Target, an archease domain-containing protein from bacteria: MLKYKFLSHPADLKMRVWGKNQKELFINASRGMMAFLYSNCSKAGPLLKKPAKINLKAADIKALTVDWLSELLYLSDAKNICFDRFNFKKITAREIQAEVFGCPAKAQRDIKAVTYHGLEIKQTKTGWQAVILFDI

Starting nanobody, numbered sequentially along the chain: QVQLQESGGGLVQPGGSLRLSCAASGSNFTIRYMGWYRQDPGKGRELVALITSDGKTHYAGSVKGRFTISRDNAKNTVYLEMSSLKPEDTAVYYCNAFVLLTSGISRSFWGQGTQVTVSS

The two are predicted to dock like this:
Amino acid sequence: MLKYKFLSHPADLKMRVWGKNQKELFINASRGMMAFLYSNCSKAGPLLKKPAKINLKAADIKALTVDWLSELLYLSDAKNICFDRFNFKKITAREIQAEVFGCPAKAQRDIKAVTYHGLEIKQTKTGWQAVILFDI
Amino acid sequence: QVQLQESGGGLVQPGGSLRLSCAASGSNFTIRYMGWYRQDPGKGRELVALITSDGKTHYAGSVKGRFTISRDNAKNTVYLEMSSLKPEDTAVYYCNAFVLLTSGISRSFWGQGTQVTVSS
Repeated sequence: MLKYKFLSHPADLKMRVWGKNQKELFINASRGMMAFLYSNCSKAGPLLKKPAKINLKAADIKALTVDWLSELLYLSDAKNICFDRFNFKKITAREIQAEVFGCPAKAQRDIKAVTYHGLEIKQTKTGWQAVILFDI
Repeated sequence: QVQLQESGGGLVQPGGSLRLSCAASGSNFTIRYMGWYRQDPGKGRELVALITSDGKTHYAGSVKGRFTISRDNAKNTVYLEMSSLKPEDTAVYYCNAFVLLTSGISRSFWGQGTQVTVSS
């Protein structure tokens, strides 16, 4: 199963994401975002031992998706870390408690925001699917 | 608890100007970003402008060069200065803020919306 794919868009970054379940969908969305920002995330350096912690509550799954990626983007930019390992202690339609791990890295490209524009997230017969637009 | 209060909407002629304000009230939070979305009747909500906590801005292509987002850190307020308004800018404008609460929880908040109508 394809994990993510960047789609054509005239001005911004559009990404389709798949996962067998919600957790895999969120991991794959996170990795797609990081892959755009950093050209060689897993080769950037030794894995930092101390994780960043993310605790979120949201009104629905769409808000949770945007807020998760937005917090990850903020932390990645603020700390210069490419995140590539995600330990979800809790993940529901409305809440995430997670530890996120990565390597020091310098972003090769920029994402200014994760947006609600055209946001789709749905459960299908084969798993989960999303379409996410990033402002670049 | 964070509350967003929008103001500044109204009726304006094509080519006119308006200034929207959104004040964030409450305590025990840090703003990650704030911005404006708009929604036409029968359509989905569209991003208009964003400003991050470090002052970086972004604009939708349809408003670039005509709209300016700014912030007043002392008042926890963002502004959307809209100029050269067109009938196509008619919509309800919603303020959005993504915040980190002192409890360690991150959340989005939305205002109630303010109507902007551009008509001759």

Nothing was measured in a laboratory; all structures and effects on binding are computed predictions.

The first design carried Ser53Asp in the binder's CDR2, where the serine had made no consistent contact with the target. Introducing it gave an improvement in predicted binding. Asp53 only grazed target Tyr74, but binder Tyr33 now packed against that ring too. The benefit may have come from a better fit around this helical tyrosine. The design became the running best.

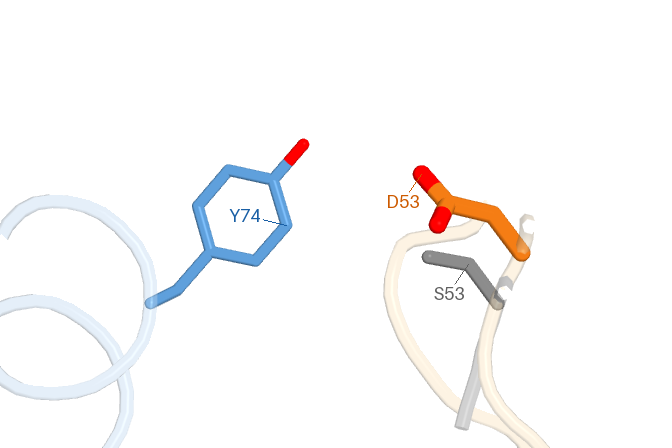
Ser53Asp beside target Tyr74, with the old side chain in gray, the new one in orange and the target in blue. Only one of the repeated predictions is pictured each time, with dashes for its possible hydrogen bonds; the discussion ignores those that don't recur across predictions.

Gly104Ile replaced a CDR3 glycine that had brushed target Asn55. The predicted effect on the binder's hold was a marked loosening. No reliable arrangement of the complex emerged, so there were no new contacts to inspect. A bulky side chain that branches close to the backbone may have been hard for this part of the loop to accommodate. Gly104 stayed.

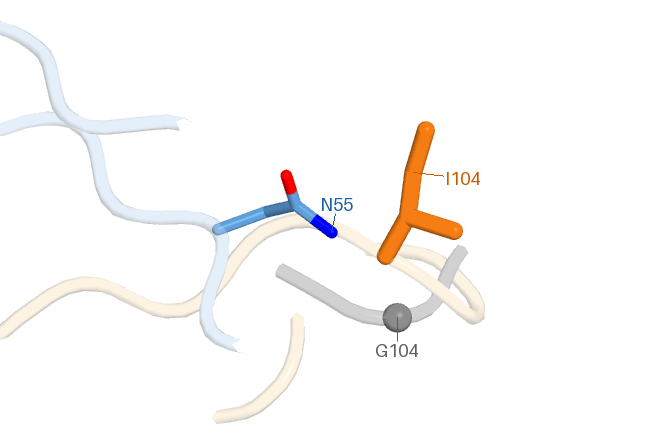
Gly104Ile with target Asn55.

Asp54Asn removed a negative charge from a CDR2 position with no lasting target contact. The modeled complex suggested tighter binding than with the running best. Asn54 had no steady partner either, while binder Tyr33 gained packing against target Ser70 and binder Arg107 eased away from target Lys57. Removing a charge next to Asp53 may have settled the loop, although the contacts gave no direct explanation. Asn54 was carried forward with Asp53.

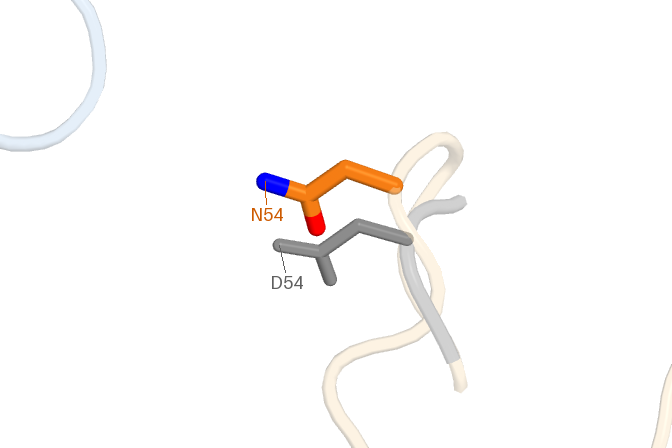
Asp54Asn, with no target residue near enough to be drawn.

Arg107Gln/Ser108Ala altered neighboring CDR3 residues. The arginine had lightly touched target Leu56 and Lys57, and the serine had formed a hydrogen bond with target Asp67. Taken together, the mutations appeared to disfavor binding in the prediction. Gln107 packed against target Lys57, but Ala108, lacking a hydroxyl, merely skimmed target Lys57 and Asp67. The missing hydrogen bond was a plausible cause, though this design could not separate the two mutations. The pair was set aside.

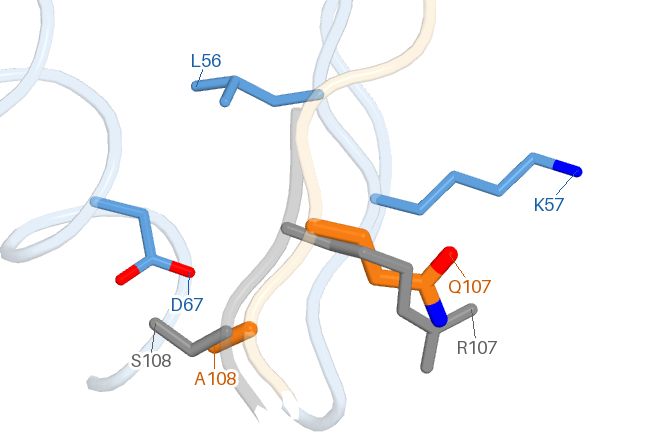
Arg107Gln/Ser108Ala with target Leu56, Lys57 and Asp67.

Ser106Val changed a CDR3 residue whose backbone was hydrogen-bonded to that of target Asn55 and Lys57, along a strand. Much tighter binding was computed for this mutation. Val106 kept the backbone pairing and added side-chain packing against target Leu56 and Glu71. Nearby, binder Arg107 settled back onto target Lys57, binder Phe98 traded target Leu56 for Ser70, and binder Tyr33 lost its packing on that serine. Valine favors an extended backbone and is nonpolar, so it probably both suited the strand pairing and filled space between the target's strand and helix. It joined the running best.

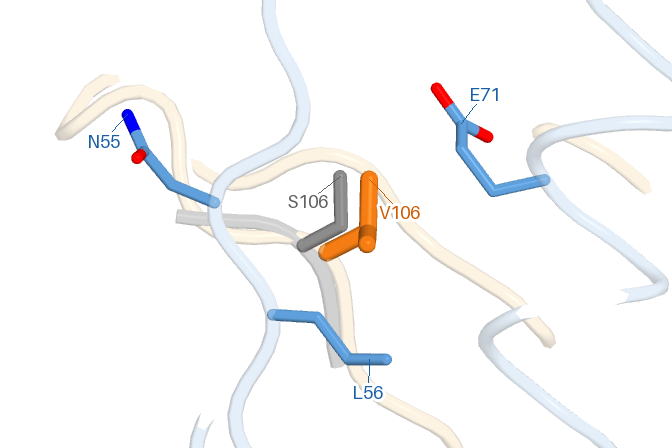
Ser106Val with target Asn55, Leu56 and Glu71.

His58Asn/Thr102Pro combined mutations in CDR2 and CDR3. The histidine had rested against target Lys112 and hydrogen-bonded to target Asp135, whereas the threonine had no regular partner on the target. This pair worsened predicted binding greatly. Asn58 still met target Lys112 but made no bond to Asp135, Pro102 remained without a steady contact, and binder Asp53 stopped packing on target Tyr74. The shorter asparagine may have fallen short of the aspartate, the proline may have distorted CDR3, or both. Neither was kept.

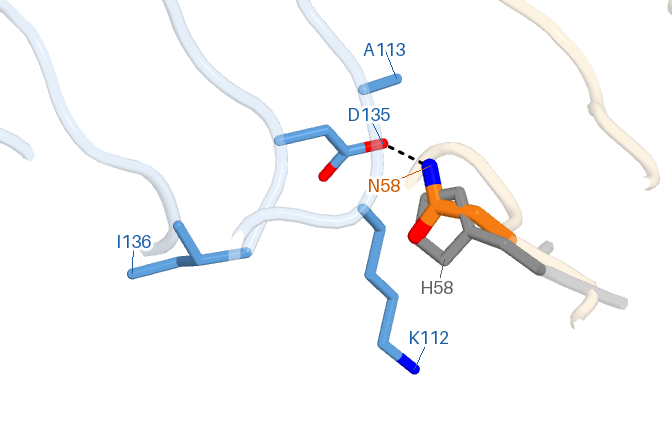
His58Asn with target Lys112, Ala113, Asp135 and Ile136.

Val106Thr put a hydroxyl in place of a methyl on the binder valine that lay against target Leu56 and Glu71. Introducing it brought a steep decline in predicted binding. Thr106 preserved the backbone pairing and added a hydrogen bond to the backbone of target Asn55, but the packing on Leu56 and Glu71 was gone. Because the two side chains have nearly the same shape, the result pointed to a need for nonpolar surface that an extra hydrogen bond could not replace. Val106 remained.

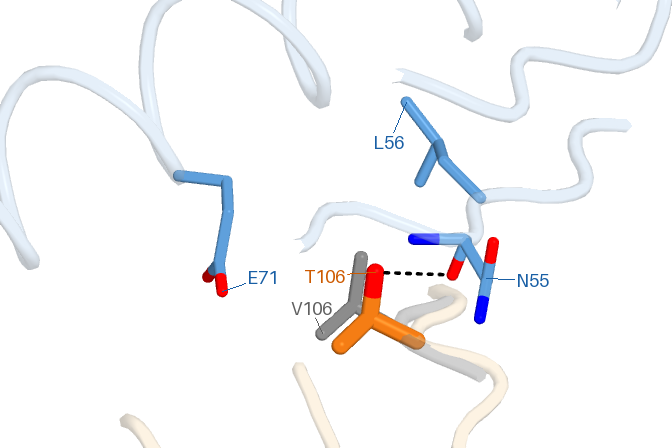
Val106Thr with target Asn55, Leu56 and Glu71.

Leu50Tyr enlarged a CDR2 residue that had made glancing contact with target Lys112 and Ala113. The modeled hold on the target became far looser. Despite its size, Tyr50 found no stable contact, and binder Asp53 lost its packing against target Tyr74. The rigid ring may have fitted poorly in the leucine's space and disturbed neighboring binder residues. The running best kept Leu50.

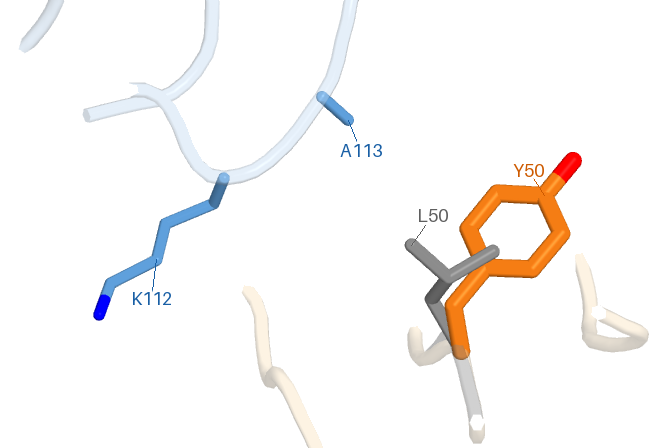
Leu50Tyr with target Lys112 and Ala113.

Tyr33Leu removed a CDR1 aromatic ring that by then only brushed target Ser70. The modeled complex suggested looser binding than with the running best. Leu33 lightly touched target Ala113 instead. Binder Glu46 gained packing on target His117, but binder Asp53 lost both its hydrogen bond and its packing with target Tyr74, and binder His58 no longer packed on target Lys112. The ring therefore seemed to support nearby contacts more than its own light touch implied. The mutation was dropped.

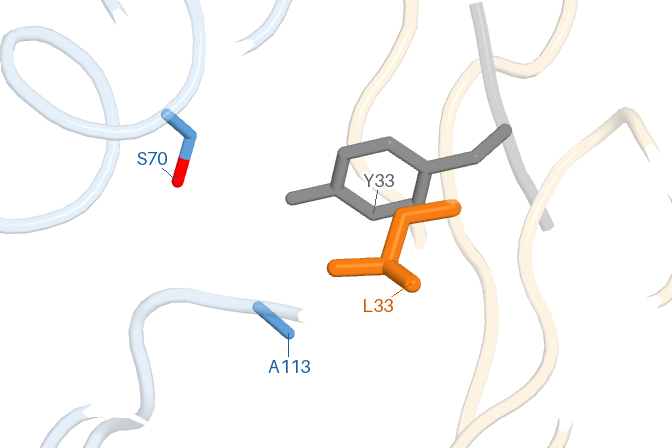
Tyr33Leu with target Ser70 and Ala113.

Lys56Tyr replaced a CDR2 lysine that had just reached target Asp77. Taken on its own, it appeared to disfavor predicted binding strongly. Tyr56 packed against target Lys112, while the packing between binder Asp53 and target Tyr74 disappeared. Losing a positive charge near an acidic target residue, or shifting CDR2 to fit the ring, may have cost more than the new contact returned. The binder retained Lys56.

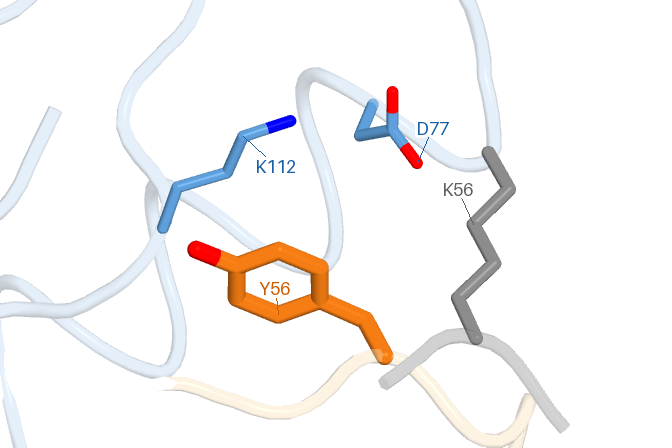
Binder Lys56Tyr with target Asp77 and Lys112.

Arg32Val/Arg107Gln removed two binder arginines. Arg32 in CDR1 had formed a salt bridge with target Glu71 and lain against target Tyr74, and Arg107 had packed on target Lys57. Far weaker binding was computed for the pair, and the binder could not be placed on the target with confidence. The loss of Arg32 was the likelier cause, since valine has neither the charge nor the reach for those contacts, but that mutation was never tested alone. The running best was unchanged.

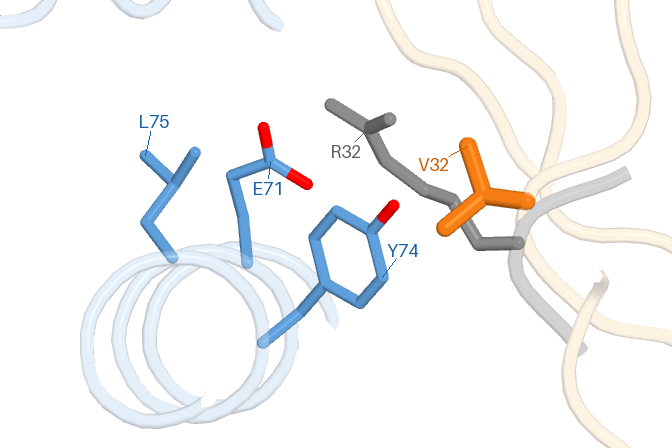
Arg32Val with target Glu71, Tyr74 and Leu75.

Asp53Leu/Val106His revisited two binder positions already mutated. Asp53 had hydrogen-bonded to and packed against target Tyr74, while Val106 had paired with the target strand and nestled against Leu56 and Glu71. The combination worsened predicted binding severely and yielded no dependable model of the complex. A leucine side chain cannot accept a hydrogen bond, and histidine is larger and more polar than valine, so either could have been responsible. Both were discarded.

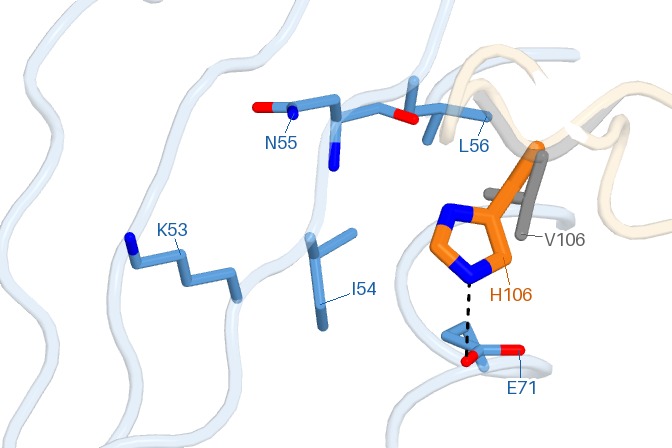
Val106His with target Lys53, Ile54, Asn55, Leu56 and Glu71.

His58Arg/Val106Thr changed the binder histidine that engaged target Lys112 and Asp135, along with the valine that contacted target Leu56 and Glu71. Introducing the pair produced a large decline in predicted binding. Arg58 stayed against target Lys112 and formed a salt bridge with target Asp110, but lacked the hydrogen bond to Asp135. Thr106 kept only the backbone pairing with target Asn55, and binder Arg107 lost its packing on target Lys57. Val106Thr had been very costly alone, so the arginine's own effect was unclear, beyond its failure to rescue the design. Neither was adopted.

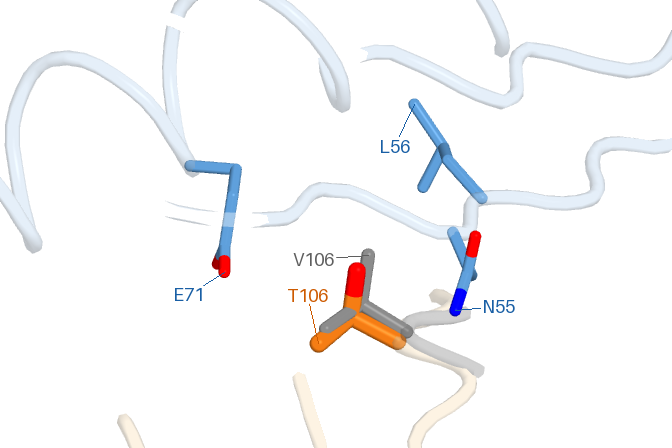
Val106Thr, from the paired design, with target Asn55, Leu56 and Glu71.

Tyr33Phe/Arg107Gln took the hydroxyl from the CDR1 ring that grazed target Ser70 and the charge from the CDR3 residue that leaned on target Lys57. The predicted effect on the binder's hold was a tightening. Phe33 now packed against target Ser70, and Gln107 maintained the contact with Lys57. The ring may have seated better without its hydroxyl, and glutamine may have relieved repulsion beside the positive lysine. With neither mutation isolated, the gain belonged to the pair, and both entered the running best.

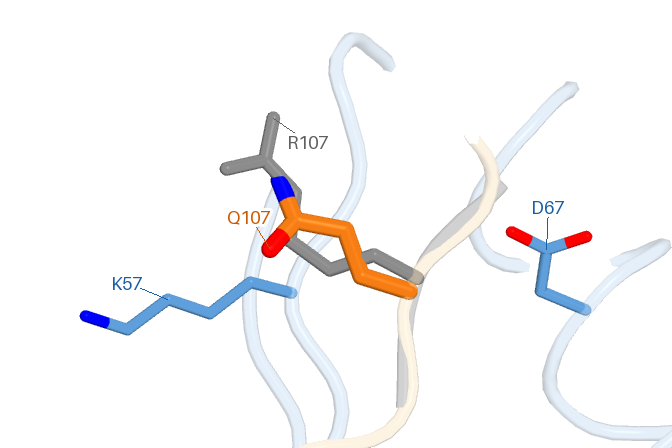
Arg107Gln with target Lys57 and Asp67.

Phe33Gln exchanged the binder ring resting on target Ser70 for a flexible polar side chain. The modeled complex suggested much looser binding than with the running best. Gln33 made no persistent target contact, and binder Asp53 lost its packing on target Tyr74, although binder Ser108 gained a backbone hydrogen bond to target Asp67. As with leucine here, removing the ring coincided with poorer contact at Tyr74, which supported the idea that an aromatic residue organized this region. Phe33 stayed.

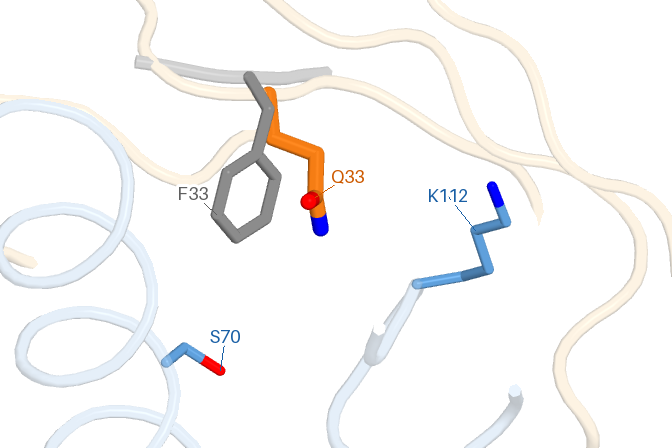
Phe33Gln with target Ser70 and Lys112.

Phe98Asn shrank a CDR3 residue that had spread across target Asp67, Ser70 and Glu71. On its own, the mutation appeared to disfavor binding in the model. Asn98 kept only a faint contact with target Asp67. Binder Asp53 also lost its packing on target Tyr74, as did binder Val106 on target Glu71. A small amide probably could not cover the helix or brace its neighbors as the broad ring had. Phe98 was retained.

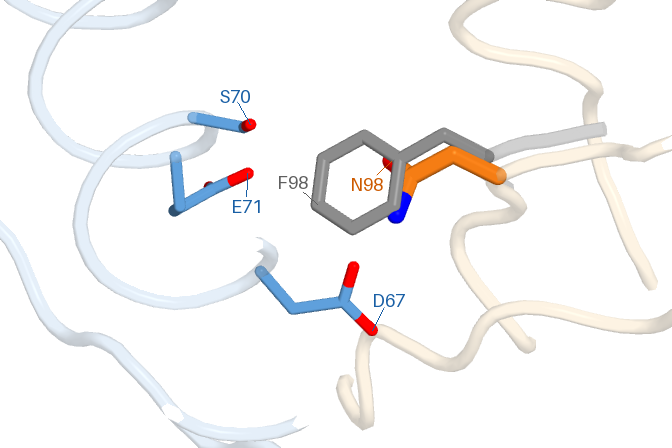
Phe98Asn with target Asp67, Ser70 and Glu71.

Gly104Asn returned to the CDR3 glycine that lightly touched target Asn55. Essentially unaltered binding was computed for it. Asn104 made the same marginal contact and added nothing else. Asparagine tolerates several backbone conformations that suit glycine but strain isoleucine, which may explain why the two substitutions fared differently. With no clear gain, the running best kept Gly104.

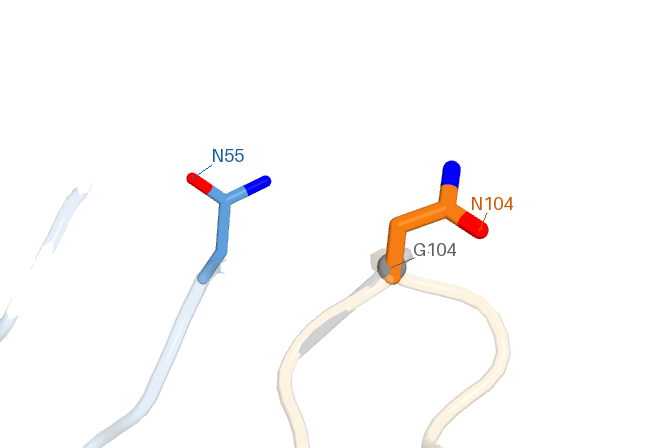
Gly104Asn with target Asn55.

Val106Lys placed a long, charged side chain where the binder valine had packed against target Leu56 and Glu71. This mutation worsened predicted binding sharply. Lys106 held the backbone pairing, packed on target Glu71 and formed a salt bridge with it, but no longer packed on Leu56. Binder Phe98 moved its packing from target Ser70 to Leu56, and binder Lys56 gained a salt bridge with target Asp77. As with threonine, new polar contacts apparently did not make up for the loss of a compact nonpolar fit. Val106 was kept.

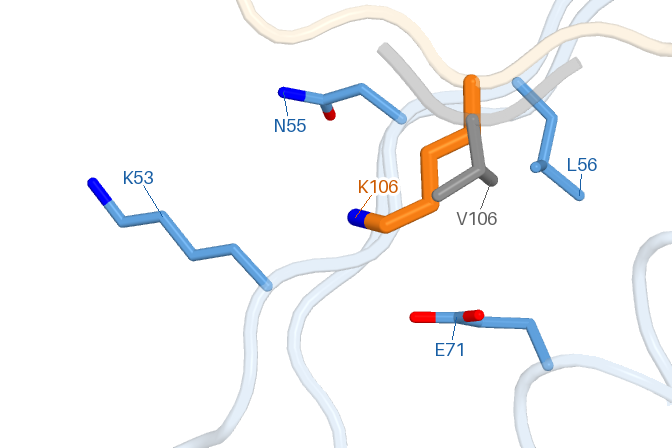
Val106Lys with target Lys53, Asn55, Leu56 and Glu71.

The best design overall carried Tyr33Phe/Ser53Asp/Asp54Asn/Ser106Val/Arg107Gln. It was predicted to bind far better than the starting nanobody, and its interface was modeled with confidence.

Its sequence: QVQLQESGGGLVQPGGSLRLSCAASGSNFTIRFMGWYRQDPGKGRELVALITDNGKTHYAGSVKGRFTISRDNAKNTVYLEMSSLKPEDTAVYYCNAFVLLTSGIVQSFWGQGTQVTVSS

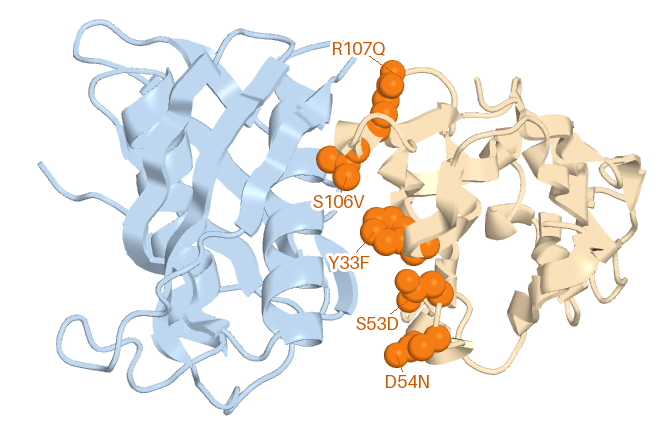
The whole final complex, with the target in pale blue, the binder in pale orange and the side chains that differ from the start as orange spheres.

The predictions favored a binder that paired its CDR3 backbone with target Asn55 and Lys57 while covering the helix from target Asp67 to Tyr74. The clearest preference was for a compact nonpolar side chain at binder position 106, where valine packed against target Leu56 and Glu71 and did far better than serine, threonine or lysine. Along the helix, the models favored aromatic rings at binder positions 33 and 98, and an aspartate at 53 to meet target Tyr74. Neutral asparagine was preferred to aspartate at binder position 54, and Gln107 was favored in combination with Phe33.

Several polar contacts also looked worth preserving, although the evidence came only from paired mutations: binder Arg32 with target Glu71, binder His58 with target Asp135, and binder Ser108 with target Asp67. Binder Ile105 lay along the target strand, and the framework residues Tyr37 and Trp110 packed on target Tyr116, but these were never varied.

The predictions argued against tyrosine at binder positions 50 and 56, isoleucine at 104, removal of the rings at 33 and 98, and polar or charged side chains at 106. Where a new hydrogen bond or salt bridge came at the expense of the valine's packing against target Leu56, predicted binding fell steeply.